User: What is the target?

Expert: It is a host attachment protein from Alphaproteobacteria, possibly a single domain of it.

User: Where does my 80-residue minibinder sit on it?
Target: MKPVRTLVLIANEREARILENAGVGKGLAELSSLDASAINSEAIEYADTPGRSRAAPGTARHGFEPPTSERRQARDAFAAHVLDALHAQAAKGGHERLILAAPPKMLGELRGGLGQLADKVTGSLDKDIVKVPARDLPRHFEAIAAF
Starting binder: QDELDRLLQDPDFRRFLRETYGINPRNYTRAQLNNDLRYAMAKDIDYDDDDEYYRRISQVTDDQLVAHLRRRFREWLRRR

The two are predicted to dock like this:
């Protein structure tokens, strides 16, 4: 009787968007967006004390990519932040379905932290589509949902 | 397929998927479930970038996916 309302989380390691579909053919409306750069920059500033600002041995700032363990820590911190935002949106209620899109490693981290929301997940995409405009997003999901 | 269908009848296996990978199988068509279970392997695979991930996952058969899940399930059962 009522249209199925869906939360859609689209993320990569740097950005996330939380959107809503209010029923078949209604498209997607953005509820919020998140950006890891502000969070990571503030964390780096607090961790960058004198005496610990030694350059990574043997590196010449390879396109600003951090070492693998730092990249994993940043991804995990952003994923936790994204999950907090997702839980906050879900707590407002009214959504029967959750759909996720993220690159594989980020998707795995997000899935592992869903808790009760796991019961609402009906599909996912292993794609980075964060930059896709909202009007174009339904095509990307057509195999798993009618938006 | 037949092997995965038998595992999915086991309530403990369904709970394992839900707790470990955030997958509740009752919410999926069989085709969607196969796709999302392959992403479960991403959580368990060590790779440097997504292109390497896609190369590695493209070599995994459905039987290998099921064998991997069974192995992780046995580990999960030991921890209960």

Expert: It lies along the target's helical stretch containing K105, R111 and D119, and the loop from V121 to D126. All structures and binding effects here come from computation, not measurement.

User: Mutation Q32->K in the binder: keep or toss, binding-wise?

Expert: Either; predicted binding is about the same, so the start remains the working design. Q32, in helix 3, only grazes target T122. Lysine also brushes G123, S124 and I144, but forms nothing firm.

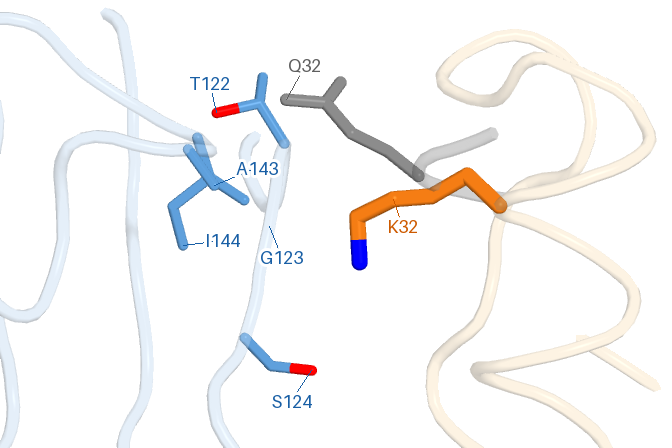
Q32->K near target T122, S124 and I144, with the old side chain gray, the new one orange and target residues blue. Throughout, dashed lines are the polar contacts of just the one model drawn; a bond that most other predictions lack is treated as absent in the text.

User: Do Y39->R, Y47->R and D48->S strengthen binding?

Expert: No, predicted binding weakens, so they are dropped. Binder Y39 rests against target D126, while Y47 lies on K105 and hydrogen-bonds to its backbone. The variant has no reliable placement. Arginine near K105 might be repelled, but no single mutation can be blamed.

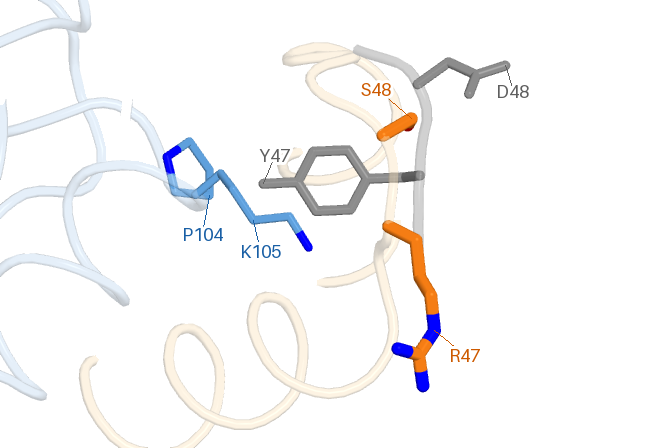
Y47->R and D48->S near target P104 and K105, overlaid on the earlier pose.

User: I'm considering ordering N24->S, N27->M and D36->F together. Better or worse than the working design?

Expert: Worse, by prediction, so they are set aside. Binder N24 and N27 hydrogen-bond to target D119, and D36 pairs with R111 and hydrogen-bonds to S124. The variant's pose is uncertain, plausibly because methionine and phenylalanine cannot replace those polar links.

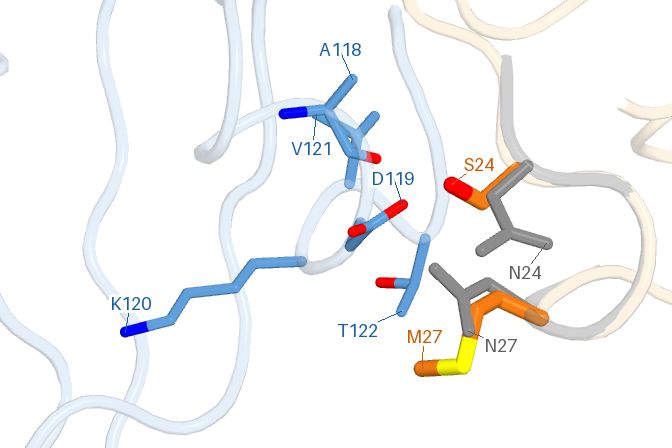
N27->M and N24->S near target D119 and V121, overlaid on the earlier pose.

User: Keep or toss I45->K?

Expert: Either; computed binding hardly moves, and I45 stays. This helix 3 residue bonds to target K105 through its backbone, which lysine does equally well.

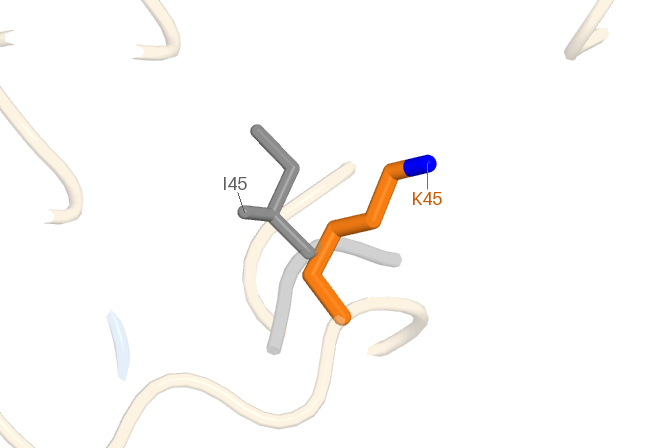
I45->K, with no target residue close enough to draw.

User: Does N35->Q strengthen binding?

Expert: Yes, predicted binding improves, and Q35 joins the working design. Neither residue holds a steady target contact from this helix 3 position, and binder G22 loses its backbone bond to target R111, so the contacts don't explain the gain.

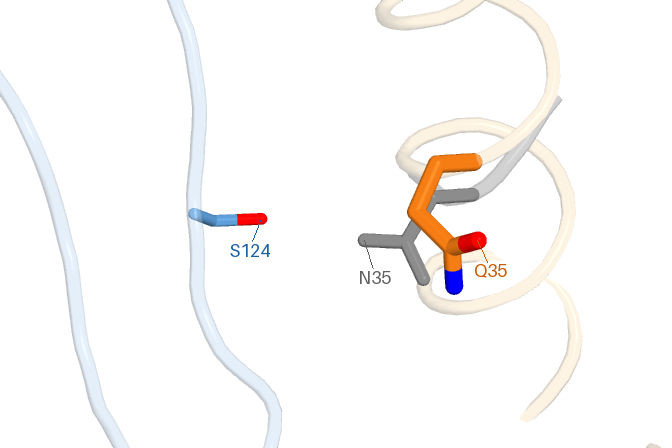
N35->Q near target S124.

User: Would a Y28->L variant bind better or worse?

Expert: Worse in the prediction, so Y28 stays. This loop tyrosine lies against target V121 and T122, and with leucine the binder finds no convincing pose. This design may need the ring's broad surface there.

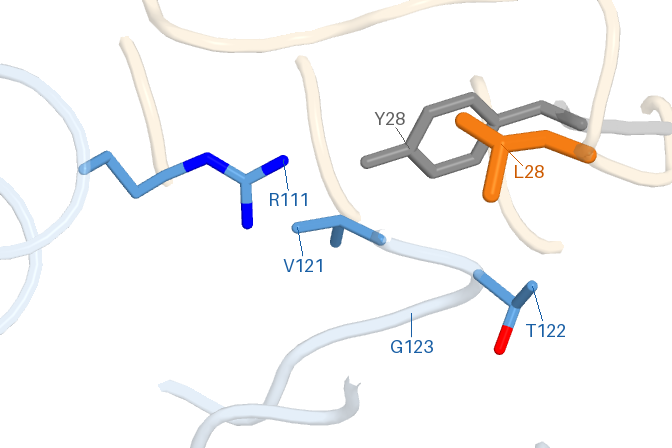
Y28->L near target R111, V121 and T122.

User: I45->L, Y47->I and D48->E: keep or toss?

Expert: Keep; modelled binding improves, and all three enter the working design. Positions 45 and 47 give up their hydrogen bonds to target K105. Where D48 has no steady contact, E48 meets target T68, forms salt bridges with R71, R72 and R75, and bonds to K105 through its backbone. Binder K43 also pairs with target E109. Glutamate's reach into the arginine patch is a likely contributor, though the mutations come together.

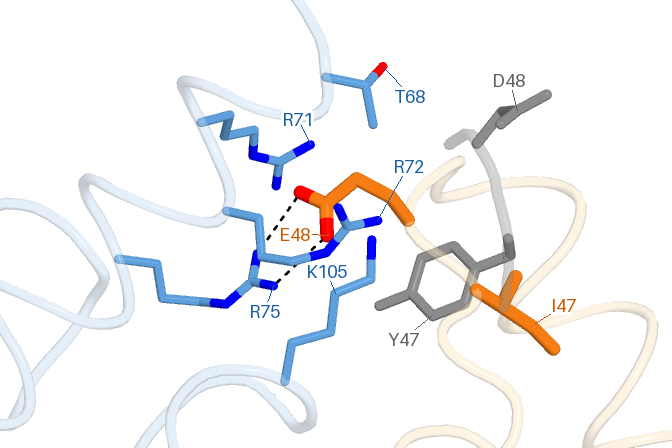
D48->E and Y47->I near target R71, R72, R75 and K105, with the old binder overlaid on the new pose.

User: Does R18->E strengthen binding?

Expert: No, predicted binding is much weaker, so R18 stays. From helix 2 it forms a salt bridge with target D119. Glutamate would set acid against acid, which may be why no dependable pose emerges.

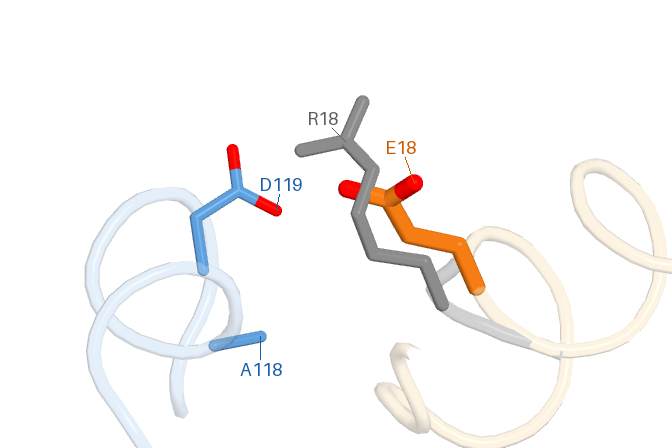
R18->E near target A118 and D119.

User: Is a design with Y21->L, D46->N and Y54->Q a better or worse one to order?

Expert: Far worse, as computed, so it is discarded. Position 21 skims target R111 either way. Neutral N46 loses D46's salt bridge to target R72, and Q54 hardly reaches P104, where the tyrosine rests. Either loss could matter.

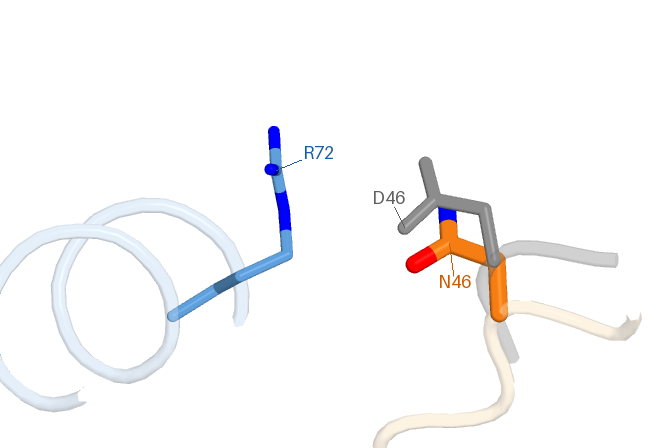
D46->N beside target R72.

User: E48->D: keep or toss?

Expert: Toss; predicted binding falls sharply, and the pose becomes uncertain. Aspartate keeps the charge but is one carbon shorter. With L45 and I47 in place, the binder apparently needs glutamate's length to engage target R71, R72 and R75.

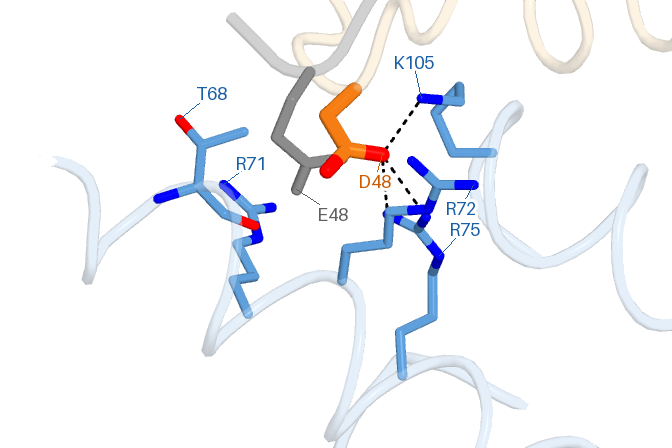
E48->D near target R71, R72 and R75.

User: Do Y39->D, S58->P and Q59->K strengthen binding?

Expert: No, modelled binding weakens, and none is kept. Binder Y39 covers target P104 and hydrogen-bonds to D126, whereas D39 puts a like charge beside D126. Positions 58 and 59 have no steady target contact, but proline could disturb helix 4, so the blame may be shared.

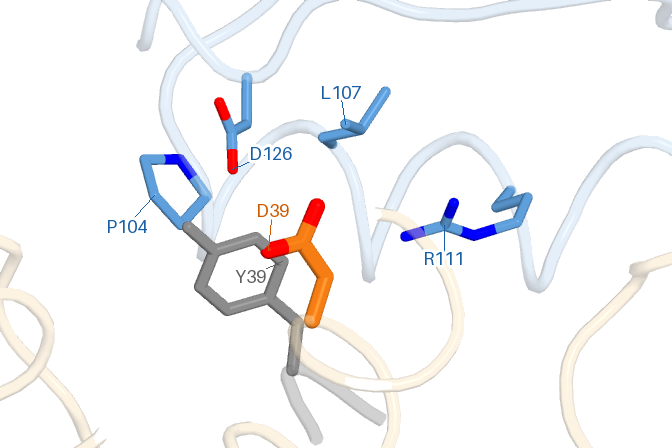
Y39->D near target P104, L107 and D126.

User: Would Y21->S with G22->A bind better or worse?

Expert: Neither; the prediction is about level, and the working design stands. Both binder positions go from light contact to backbone hydrogen bonds with target R111, and A22 nestles against it. Binder I23 and D36 stop packing against that arginine, perhaps cancelling the gain.

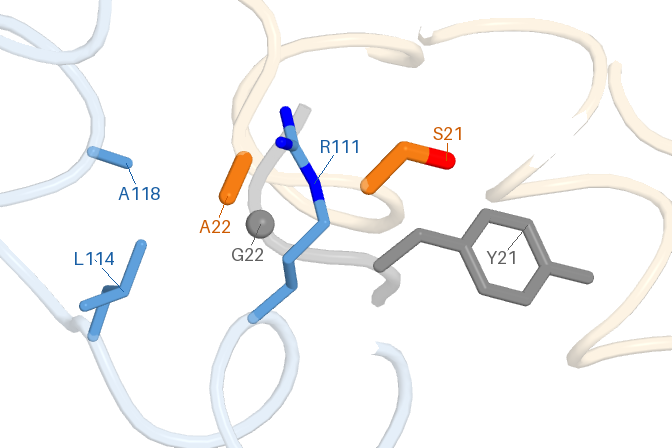
G22->A and Y21->S near target R111, L114 and A118.

User: Keep or toss D49->Y?

Expert: Toss; expected binding is far weaker, with no trustworthy pose. Loop residue D49 only brushes target K105, so direct contacts explain little. Its charge may suit the basic surroundings, or a bulky ring may distort the loop.

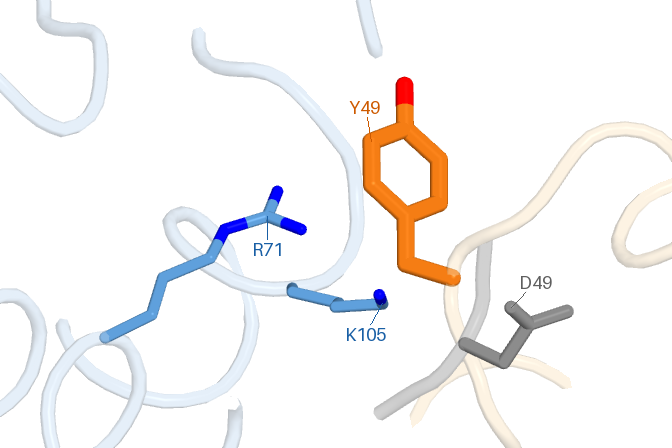
D49->Y near target R71 and K105, overlaid on the earlier pose.

User: Does Y28->L strengthen binding in the present working design?

Expert: Yes, predicted binding improves, and L28 is carried forward. Here Y28 hydrogen-bonds to target R111 instead of lying on V121 and T122. Leucine settles against T122, while binder Q32 gains contact with target G123 and S124, and G22 bonds to R111. The earlier attempt precedes the mutations at 45, 47 and 48, which may change what fits here.

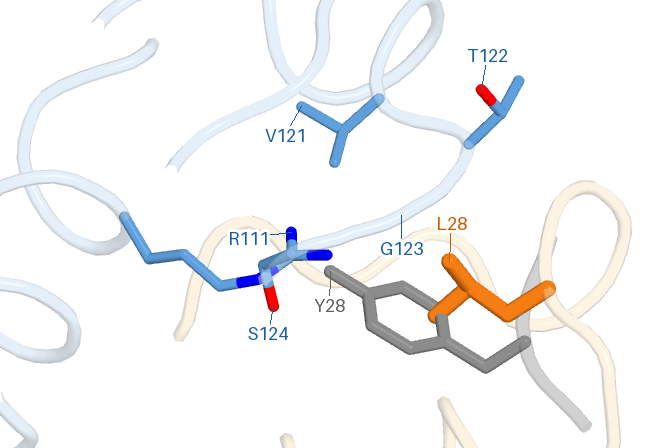
Y28->L near target R111, T122 and S124.

User: If I order I23->A with D36->E, is binding better or worse?

Expert: Much worse, by prediction, so both are dropped. E36 preserves D36's links to target R111 and S124, but A23 lacks isoleucine's packing against R111, and binder Q32 loses G123 and S124. Either the smaller hydrophobe or the longer acid could be responsible.

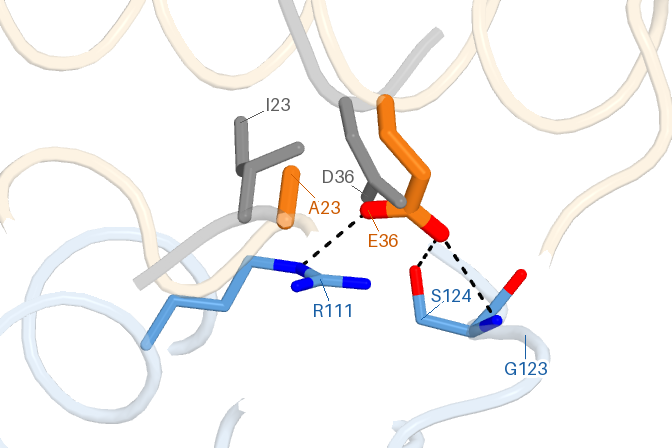
D36->E and I23->A near target R111, G123 and S124.

User: Y39->M: keep or toss?

Expert: Toss; computed binding drops steeply. Binder Y39 touches target P104, L107 and D126, and hydrogen-bonds to D126. Methionine retains L107 and D126 but loses P104 and the hydrogen bond. A long, flexible chain may fit this spot poorly.

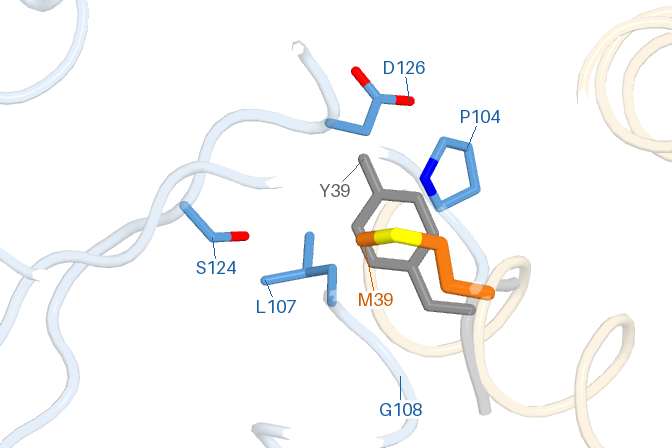
Y39->M near target P104, L107 and D126.

User: Does Y54->F strengthen binding?

Expert: No, predicted binding weakens, so Y54 stays. Both rings rest on target P104 from helix 4. Binder Y39 loses contact with target L107, and D50 with P104, so removing the hydroxyl may shift nearby packing.

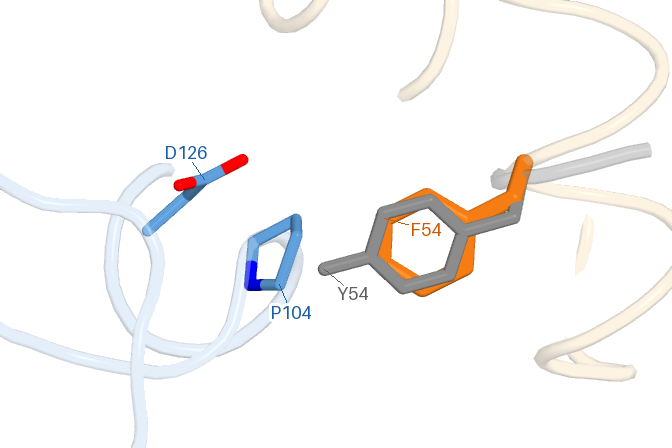
Y54->F near target P104 and D126.

User: What about ordering Y39->F, K43->M and D50->N: better or worse?

Expert: Far worse in the model, and none is retained. F39 loses target P104 and the hydrogen bond to D126. M43 touches G108 but cannot make K43's salt bridge to E109. N50 only grazes P104 and K105, which D50 holds through packing and a hydrogen bond. These effects can't be separated.

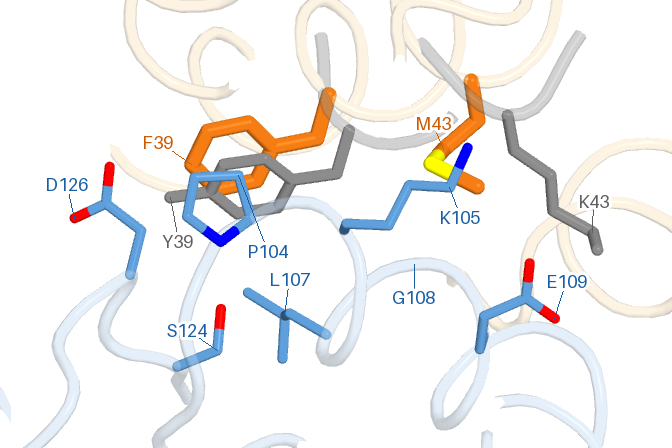
Y39->F and K43->M near target L107, E109 and D126.

User: Y39->V with Y54->F: keep or toss?

Expert: Keep; predicted binding improves greatly, and both join the working design. V39 touches only target L107, F54 covers D126 as well as P104, and binder Q35 now hydrogen-bonds to S124 and lies against D126. Compact valine may make room for these neighbors. Since Y54->F alone is unfavorable, valine makes the difference alongside F54, though its effect without F54 is unknown.

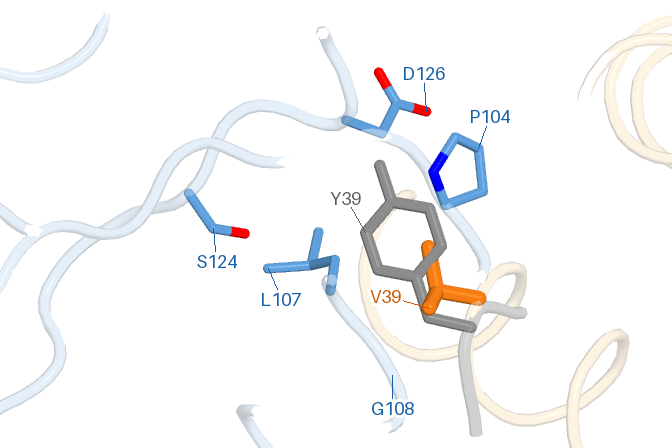
Y39->V near target L107, S124 and D126.

User: Which design is best overall?

Expert: That last one, predicted to bind far better than the start, with a confidently modelled interface. It carries Y28->L, N35->Q, Y39->V, I45->L, Y47->I, D48->E and Y54->F.
Final binder: QDELDRLLQDPDFRRFLRETYGINPRNLTRAQLNQDLRVAMAKDLDIEDDDEYFRRISQVTDDQLVAHLRRRFREWLRRR

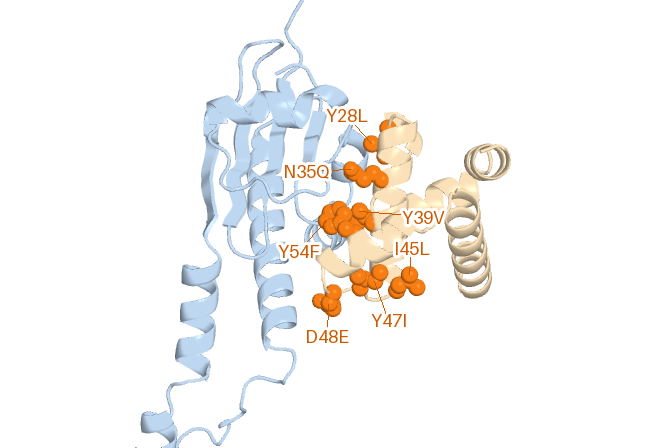
The final complex, with the target pale blue, the binder pale orange and side chains differing from the start as orange spheres.

User: So what does this target want from a binder?

Expert: The predictions favor matched charges around a closely fitted hydrophobic patch. Binder R18 pairs with target D119, supported by hydrogen bonds from N24 and N27. D36 pairs with target R111, and K43 with E109. An acidic binder loop faces target R72, R75 and K105, with aspartate at 46 and the longer glutamate at 48.

For packing, they favor binder I23 against target R111, L28 against T122, and small V39 against L107, combined with aromatic F54 over P104 and D126. Binder D50 and Y53 also cover P104, while the glutamines at 32 and 35 hydrogen-bond to target S124. Positions 23, 24, 27, 36, 43, 46 and 50 change only in groups, so their individual importance is less certain.

The predictions argue against reversing the charge at 18, shortening E48, placing tyrosine at 49 or methionine at 39, and probably against an acid beside target D126. They favor L28 and F54 only in the right company, so judge each mutation within the design that carries it.